Side-chain replacements in a minibinder against a class I SAM-dependent methyltransferase

The target is a class I SAM-dependent methyltransferase from Mycobacteriales, possibly a single domain of it.

Target sequence: PVDRIVSIGAFEPFRRHSYQAFFDRCRDLLPADGRMLLHSIIAYQRGTLEKMGIPFTEAYVRFAVFIVREIFRGGQLPEPDWVTAPAERAGFGVDQIQPLQSHYARTLDRWSGALAARHDDAVKFASEEVYQRYMKYLTGCADQFRSGRVDVMQFTLVKQG

Starting binder sequence: GVKAAEMEADNGEPFYFFAVRNKDASWKEILEQIKRERPDFDYELFFDKDGNLTVVVREKKKN

Structure prediction before any mutation:
Amino acid sequence: PVDRIVSIGAFEPFRRHSYQAFFDRCRDLLPADGRMLLHSIIAYQRGTLEKMGIPFTEAYVRFAVFIVREIFRGGQLPEPDWVTAPAERAGFGVDQIQPLQSHYARTLDRWSGALAARHDDAVKFASEEVYQRYMKYLTGCADQFRSGRVDVMQFTLVKQG
Amino acid sequence: GVKAAEMEADNGEPFYFFAVRNKDASWKEILEQIKRERPDFDYELFFDKDGNLTVVVREKKKN
Repeated sequence: PVDRIVSIGAFEPFRRHSYQAFFDRCRDLLPADGRMLLHSIIAYQRGTLEKMGIPFTEAYVRFAVFIVREIFRGGQLPEPDWVTAPAERAGFGVDQIQPLQSHYARTLDRWSGALAARHDDAVKFASEEVYQRYMKYLTGCADQFRSGRVDVMQFTLVKQG
Repeated sequence: GVKAAEMEADNGEPFYFFAVRNKDASWKEILEQIKRERPDFDYELFFDKDGNLTVVVREKKKN
């Protein structure tokens, strides 16, 4: 028997239609008073960003294409209701959603600062081109967390019987 | 104990999540237990503004 489930890999390898199967399996593994903790990277769709008053710019599209081509291949990032809806259908109640947006922005700033401080070593190890690619990735992602376009959310889910 | 449960993702790769037998522990204690008992995964640990530990798991380490 298992009392708690922790999912920390996020949903990027799953398509939206597969989320239900994941939550159904988690429900089956948990006892009646089971709980799970889930981290998920969140990316808001164009329509949601427009409702939030966050511009959907050509610069953002180019950055997203860069990420998909150079850093992270494939996958699909949910909006929050893409997560909560199938969880609720599987019989979970949503106890808490904690956004970690500022935490991740600070972490990426720390990483880009550390890389910049070791510029000469990084270039010796790889190249100026590779260094610039990772700097673009780290600073660009931190910007998207700060702008509200991307988040990481921690969901606490409680089995409802 | 801590078990790493597995599901096949839509891209054909394994997706891991952790099943823990520890009813009375805080989420922080559970996350620390996972890191301690499953060193075969890479982890990044965070603390939020209230001091709560949060973990990001990158992927299973290659052998």

Every structure described here, and every gain, loss or lack of change, is a computational estimate and not a measurement.

1. The first candidate carries Arg58Ile, in the binder's fourth strand, where the arginine only grazes target Trp111. It outperforms the starting design in silico and becomes the reference, the design on which later candidates are built and against which they are judged. Ile58 rests against target Ile8, while binder Thr54 and Val55 settle against target His103 and a few other contacts are lost. A branched hydrophobic side chain suits both a strand and a nonpolar partner, which probably explains the gain.

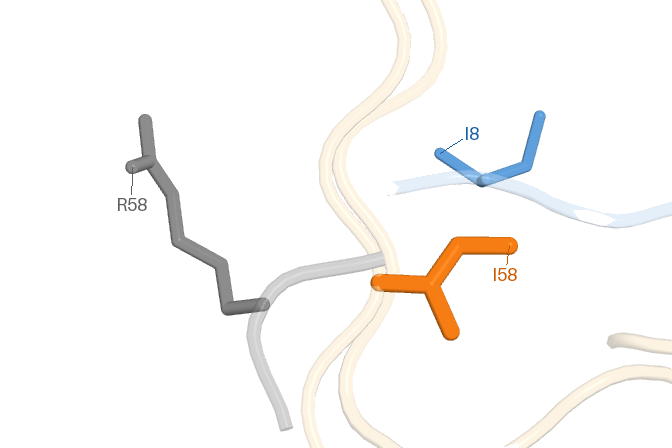
Arg58Ile beside target Ile8, with the old binder laid onto the new pose, the old side chain in gray, the new one in orange and the target in blue. These views use one predicted model apiece and draw its polar contacts as dashes; the description keeps to bonds found in a majority of the models.

2. Ala5Val + Val56Gly alters two strands. In the first, Ala5 lies just within reach of target Arg25; in the fourth, Val56 contacts target Ile8 and His39 and hydrogen-bonds through its backbone to target Tyr104. Predicted binding is greatly improved, and both replacements enter the reference. Val5 only brushes target Arg25 and Leu29, while Gly56 keeps just the backbone bond. Removing a side chain may let the fourth strand lie more comfortably against the target, although this pair alone cannot show which replacement is responsible.

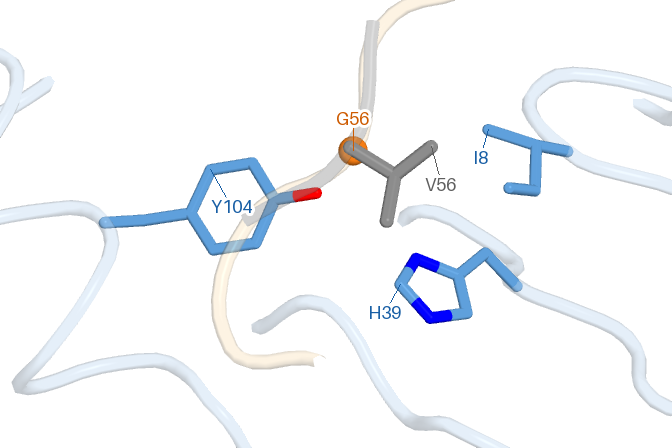
Val56Gly with target Ile8, His39 and Tyr104.

3. Thr54Trp replaces a fourth-strand threonine that leans on target His103. The candidate underperforms the reference in silico by a wide margin. Tryptophan reaches target Leu100, His103, Tyr104 and Thr107, but binder Leu53 loses target His39, and binder Val55 loses target His103 and Tyr104. The large ring seems to win its contacts by displacing its neighbors, and Thr54 stays.

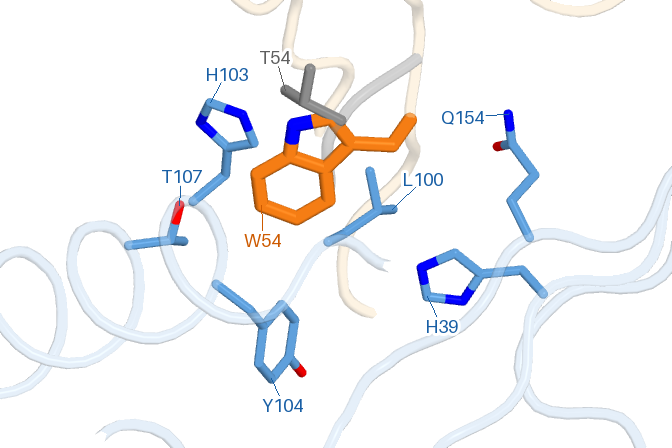
Thr54Trp among target His39, Leu100, His103, Tyr104, Thr107 and Gln154.

4. Asn22Asp falls in a binder loop, where the asparagine's backbone hydrogen-bonds to target Asp3. Predicted binding is essentially unchanged, so the reference keeps Asn22. Aspartate makes the same bond, and a contact formed by the main chain plausibly depends little on which of these similarly shaped side chains is attached.

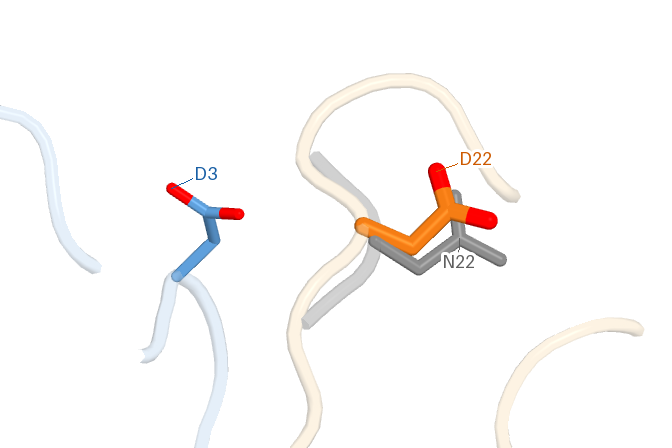
Asn22Asp next to target Asp3.

5. In the first strand, Ala9Leu replaces a small residue lying against target Pro13 and Phe14. This candidate is about level with the reference in silico and is not carried forward. Leucine retains only Phe14. Next door, binder Asp10 gives up its backbone bond to target Pro13 and its contact with Phe14, but gains a hydrogen bond to target His17, so the changes may roughly cancel.

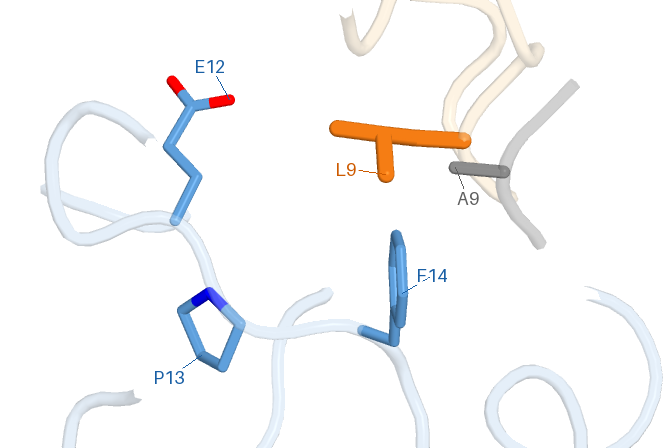
Ala9Leu with target Glu12, Pro13 and Phe14.

6. Thr54Asn returns to the threonine that touches target His103. Predicted binding is sharply reduced, and the replacement is dropped. Asparagine still touches His103, and the small shifts elsewhere do not explain so large a loss. One possibility is backbone preference: threonine branches at its beta carbon, which favors an extended strand, whereas asparagine is more at home in turns.

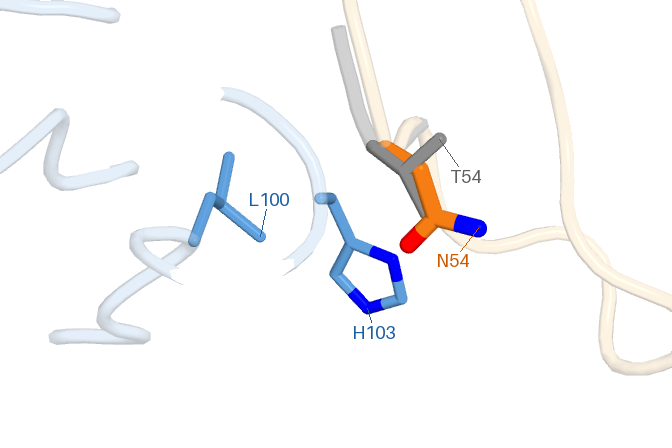
Thr54Asn near target Leu100 and His103.

7. Leu53Phe changes the loop residue just before the fourth strand, where leucine sits against target His39. In silico the candidate falls far short of the reference, which keeps Leu53. Phenylalanine loses His39 and only skims target Leu100 and Gln154, while binder Val55 comes away from target His103. Both side chains are hydrophobic, so the likely problem is shape, with a rigid, flat ring unable to sit where leucine does.

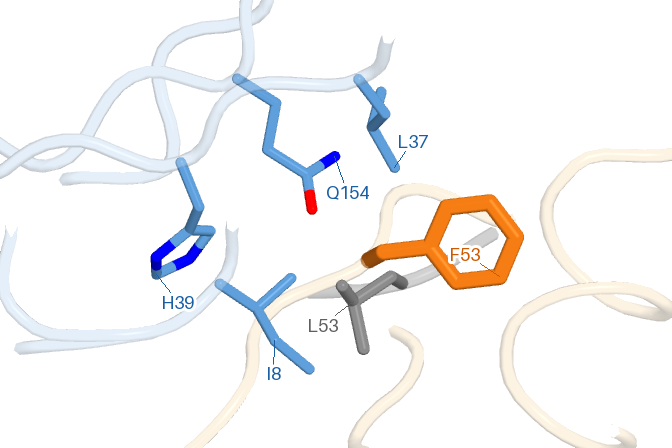
Leu53Phe with target Ile8, Leu37, His39 and Gln154.

8. Ala9Asp puts a negative charge in place of the methyl group that meets target Pro13 and Phe14. There is no appreciable change in predicted binding, and alanine remains. Aspartate keeps both contacts. That a charge does about as well as alanine or leucine suggests a partly exposed position, where the end of a side chain can stay in water.

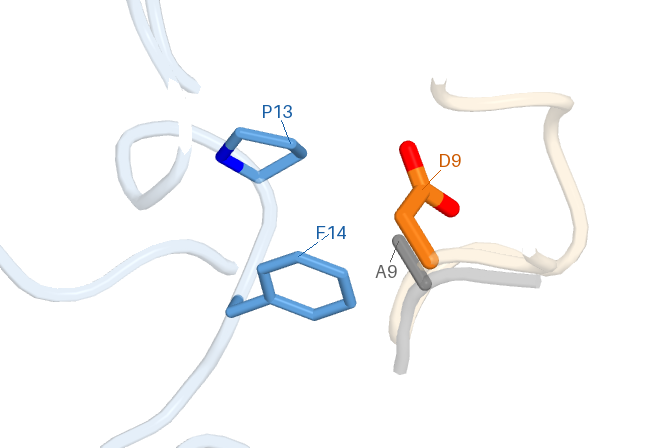
Ala9Asp beside target Pro13 and Phe14.

9. Met7Phe + Ala9Thr combines two first-strand replacements. In the reference, Met7 contacts target Phe22, and Ala9 contacts target Pro13 and Phe14. The pair performs much like the reference in silico, and neither is retained. Phe7 spreads across target Phe14, Ala21 and Phe22, but Thr9 holds only Phe14, and binder Asp10 loses its backbone bond to target Pro13. The replacements could be individually neutral or could offset each other.

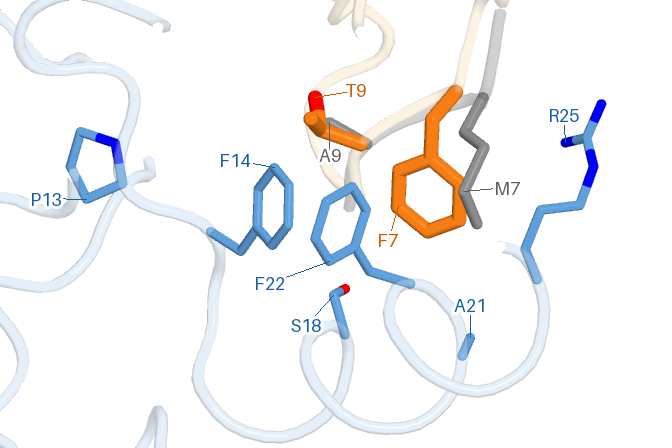
Met7Phe + Ala9Thr with target Pro13, Phe14, Ser18, Ala21, Phe22 and Arg25.

10. Phe15Gln exchanges an aromatic ring for a polar amide in the second strand, where phenylalanine touches target Ala10, Phe14 and Phe22. Predicted binding is improved, making this candidate the reference. Gln15 lies against target Pro13 and Phe14. Binder Met7 now reaches target Phe14 and Arg25, and binder Leu53 gains a backbone hydrogen bond to target Gln154, although binder Asp10 loses its bond to target Pro13. The slimmer, more flexible glutamine may give its neighbors room to fit better.

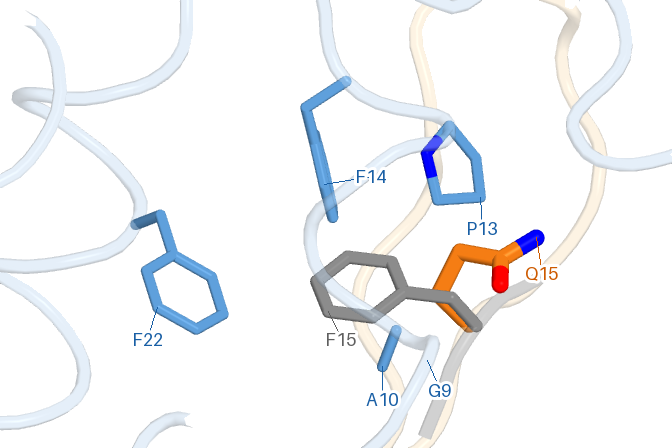
Phe15Gln among target Gly9, Ala10, Pro13, Phe14 and Phe22.

11. Lys23Asp + Trp27Leu alters a loop and the binder's helix. Lys23 touches target Asp3, bonds through its backbone to target Arg4 and forms a salt bridge with target Asp33; Trp27 covers target Arg4, Val6, Arg35, Met36 and Leu37. The candidate underperforms in silico and is set aside. Asp23 forms a salt bridge with Arg4 and a backbone bond to Asp3, but brings its negative charge close to that target aspartate. Leu27 reaches only target Leu37. Charge repulsion and lost packing are both plausible causes, and they cannot be separated here.

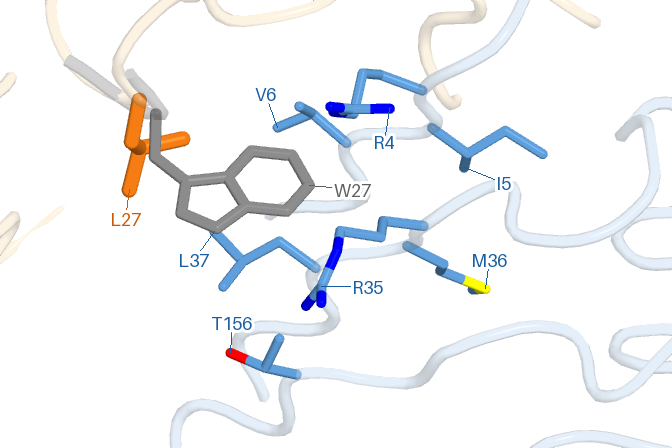
Trp27Leu with target Arg4, Ile5, Val6, Arg35, Met36, Leu37 and Thr156.

12. Glu8Val replaces a first-strand glutamate that has only glancing contact with target Phe14. Predicted binding stays about the same, and so does the reference sequence at Glu8. Valine is equally peripheral, and no other contacts change. The position probably contributes too little to the interface for this loss of charge to matter.

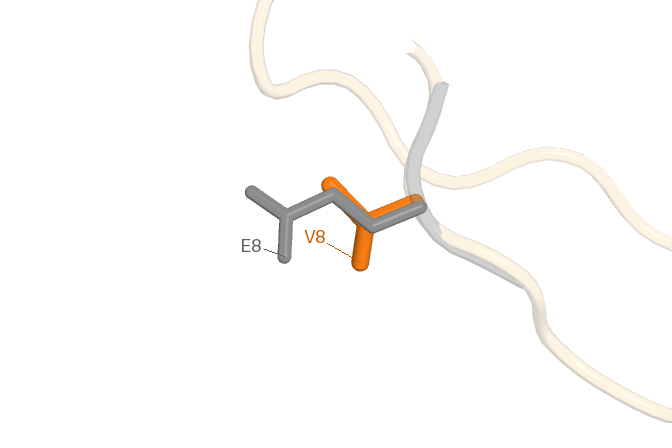
Glu8Val, with no target residue near enough to be drawn.

13. Phe18Trp sits in the second strand, at a residue whose main chain hydrogen-bonds to that of target Val6. The result is reduced predicted binding, and Phe18 is kept. Tryptophan preserves the bond and adds side-chain contact with Val6, yet binder Met7 loses target Arg25 and binder Leu53 loses target Gln154. The bigger ring may shift how the binder sits, at a cost elsewhere on the interface.

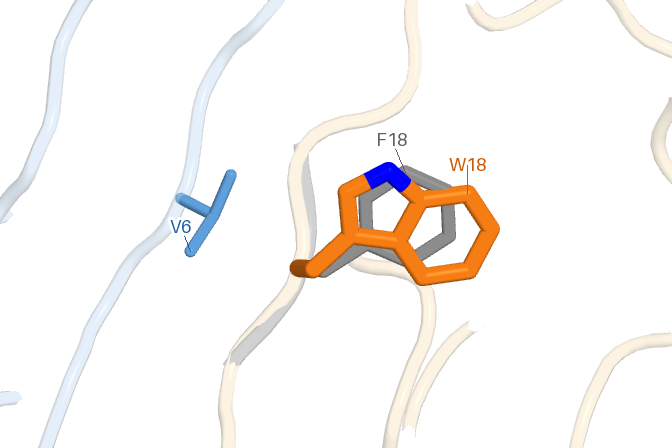
Phe18Trp beside target Val6.

14. Glu8Val + Ile58Pro changes the glutamate at the fringe of target Phe14 and the isoleucine resting on target Ile8. This candidate underperforms heavily in silico, and neither replacement is adopted. Val8 remains marginal, Pro58 scarcely reaches target Ile8 and Gly9, and binder Leu53 and Thr54 lose target Gln154 and His103, respectively. Because Glu8Val alone is neutral, proline is the likely cause. It lacks a backbone amide hydrogen and restricts the main chain, both of which can disrupt a strand.

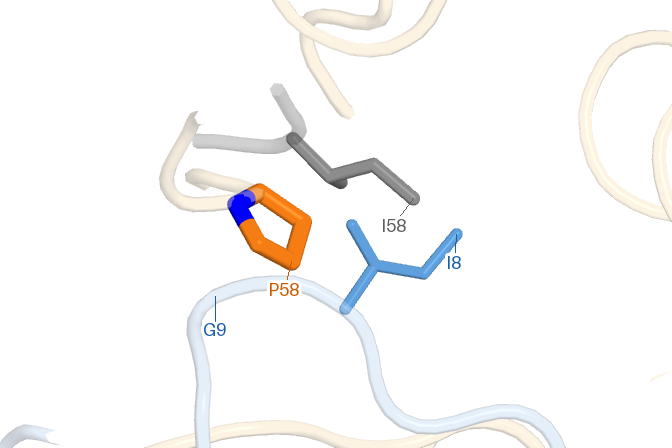
Ile58Pro near target Ile8 and Gly9.

15. Thr54Ile makes the binder residue lying against target His103 fully nonpolar. Predicted binding is effectively unchanged, and threonine stays in the reference. Isoleucine keeps that contact and disturbs no others. Set beside the losses with tryptophan and asparagine, this suggests that position 54 needs a compact, beta-branched shape and can do without the hydroxyl group.

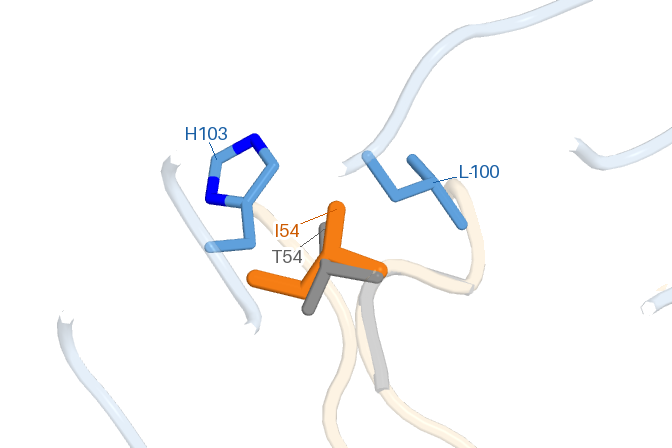
Thr54Ile with target Leu100 and His103.

16. Gly56Trp adds an indole ring where glycine offers a backbone hydrogen bond to target Tyr104. A large drop in predicted binding follows, so glycine remains. Tryptophan contacts target Ile8, Gly9 and His39, but the Tyr104 bond disappears, binder Leu53 loses target Gln154, and binder Val55 loses target His103. The ring probably acts as a wedge that holds the strand away from the target.

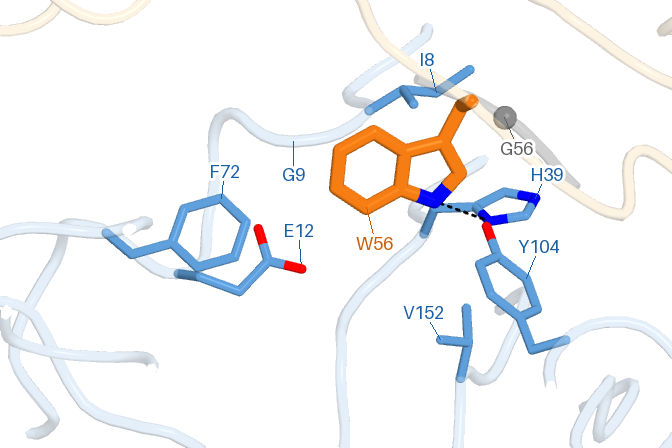
Gly56Trp among target Ile8, Gly9, Glu12, His39, Phe72, Tyr104 and Val152.

17. Phe18Arg places a positive charge on the residue whose backbone pairs with target Val6. The reference far outperforms this candidate in silico and stays as it is. Arginine maintains the pairing, but binder Phe46 loses target Trp111, and binder Val55 loses target His103 and Thr107. The local contacts do not explain the result. Since tryptophan also does worse, phenylalanine may have the size and nonpolar character needed to support the binder's shape or seating.

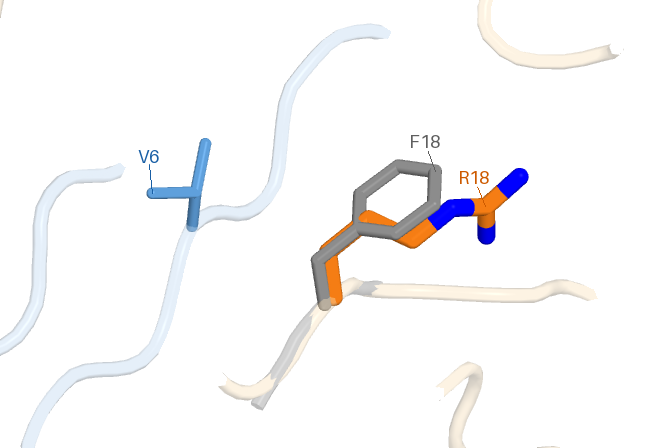
Phe18Arg next to target Val6.

18. Gly56Val restores the starting residue at the position whose backbone bonds to target Tyr104. Predicted binding is reduced, and the reference keeps glycine. Valine preserves the bond and again touches target Ile8 and His39, but binder Ile58 loses Ile8 and binder Phe46 loses target Trp111. This isolates a benefit of glycine, though it leaves the contribution of Ala5Val unknown. With glycine ahead of valine, and tryptophan far behind, limited space is the likely explanation.

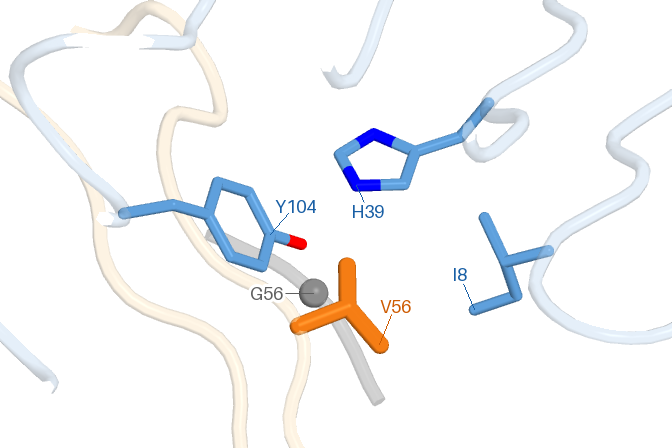
Gly56Val with target Ile8, His39 and Tyr104.

The best design overall is candidate 10, which carries Ala5Val + Phe15Gln + Val56Gly + Arg58Ile. It far outperforms the starting design in silico, and its interface is modelled with confidence.

Final binder sequence: GVKAVEMEADNGEPQYFFAVRNKDASWKEILEQIKRERPDFDYELFFDKDGNLTVGVIEKKKN

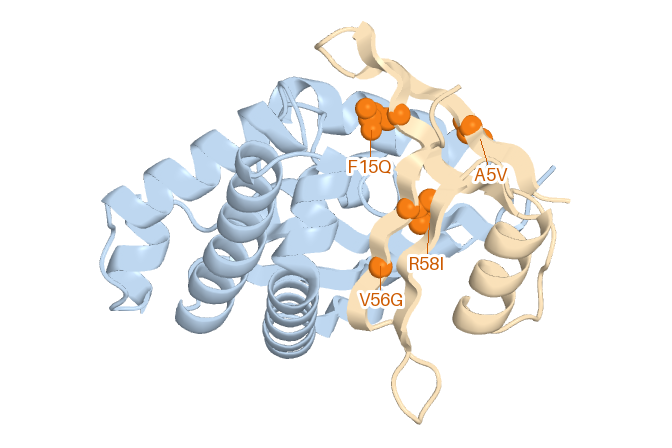
The whole final complex, with the target in pale blue, the binder in pale orange and the side chains that differ from the start as orange spheres.

The predictions favor a binder whose second strand pairs with the target backbone, through binder Phe18 and Val20 against target Asp3, Arg4 and Val6. Hydrophobic side chains surround this pairing: binder Phe17, which is never varied, lies among target Ile5, Phe22, Cys26 and Leu29, and binder Trp27 spans target Arg4, Val6 and Arg35 to Leu37. Binder Trp27 and the salt-bridging Lys23 are best kept, though they are only tested together. Binder position 18 favors phenylalanine over tryptophan or arginine, and position 15 favors glutamine over phenylalanine, with binder Met7 covering target Phe14 and Phe22. Binder positions 8, 9 and 22 tolerate the replacements tried.

In and beside the binder's fourth strand, the predictions favor a close fit: leucine at 53 against target His39 and Gln154, threonine or isoleucine at 54 against target His103, glycine at 56, and isoleucine at 58 against target Ile8, with binder Val55 resting on the target helix from His103 to Trp111. They disfavor aromatic bulk at 53, 54 and 56, asparagine at 54 and proline at 58. On this surface, a larger side chain can add contacts of its own and still lower predicted binding, apparently by unseating its neighbors.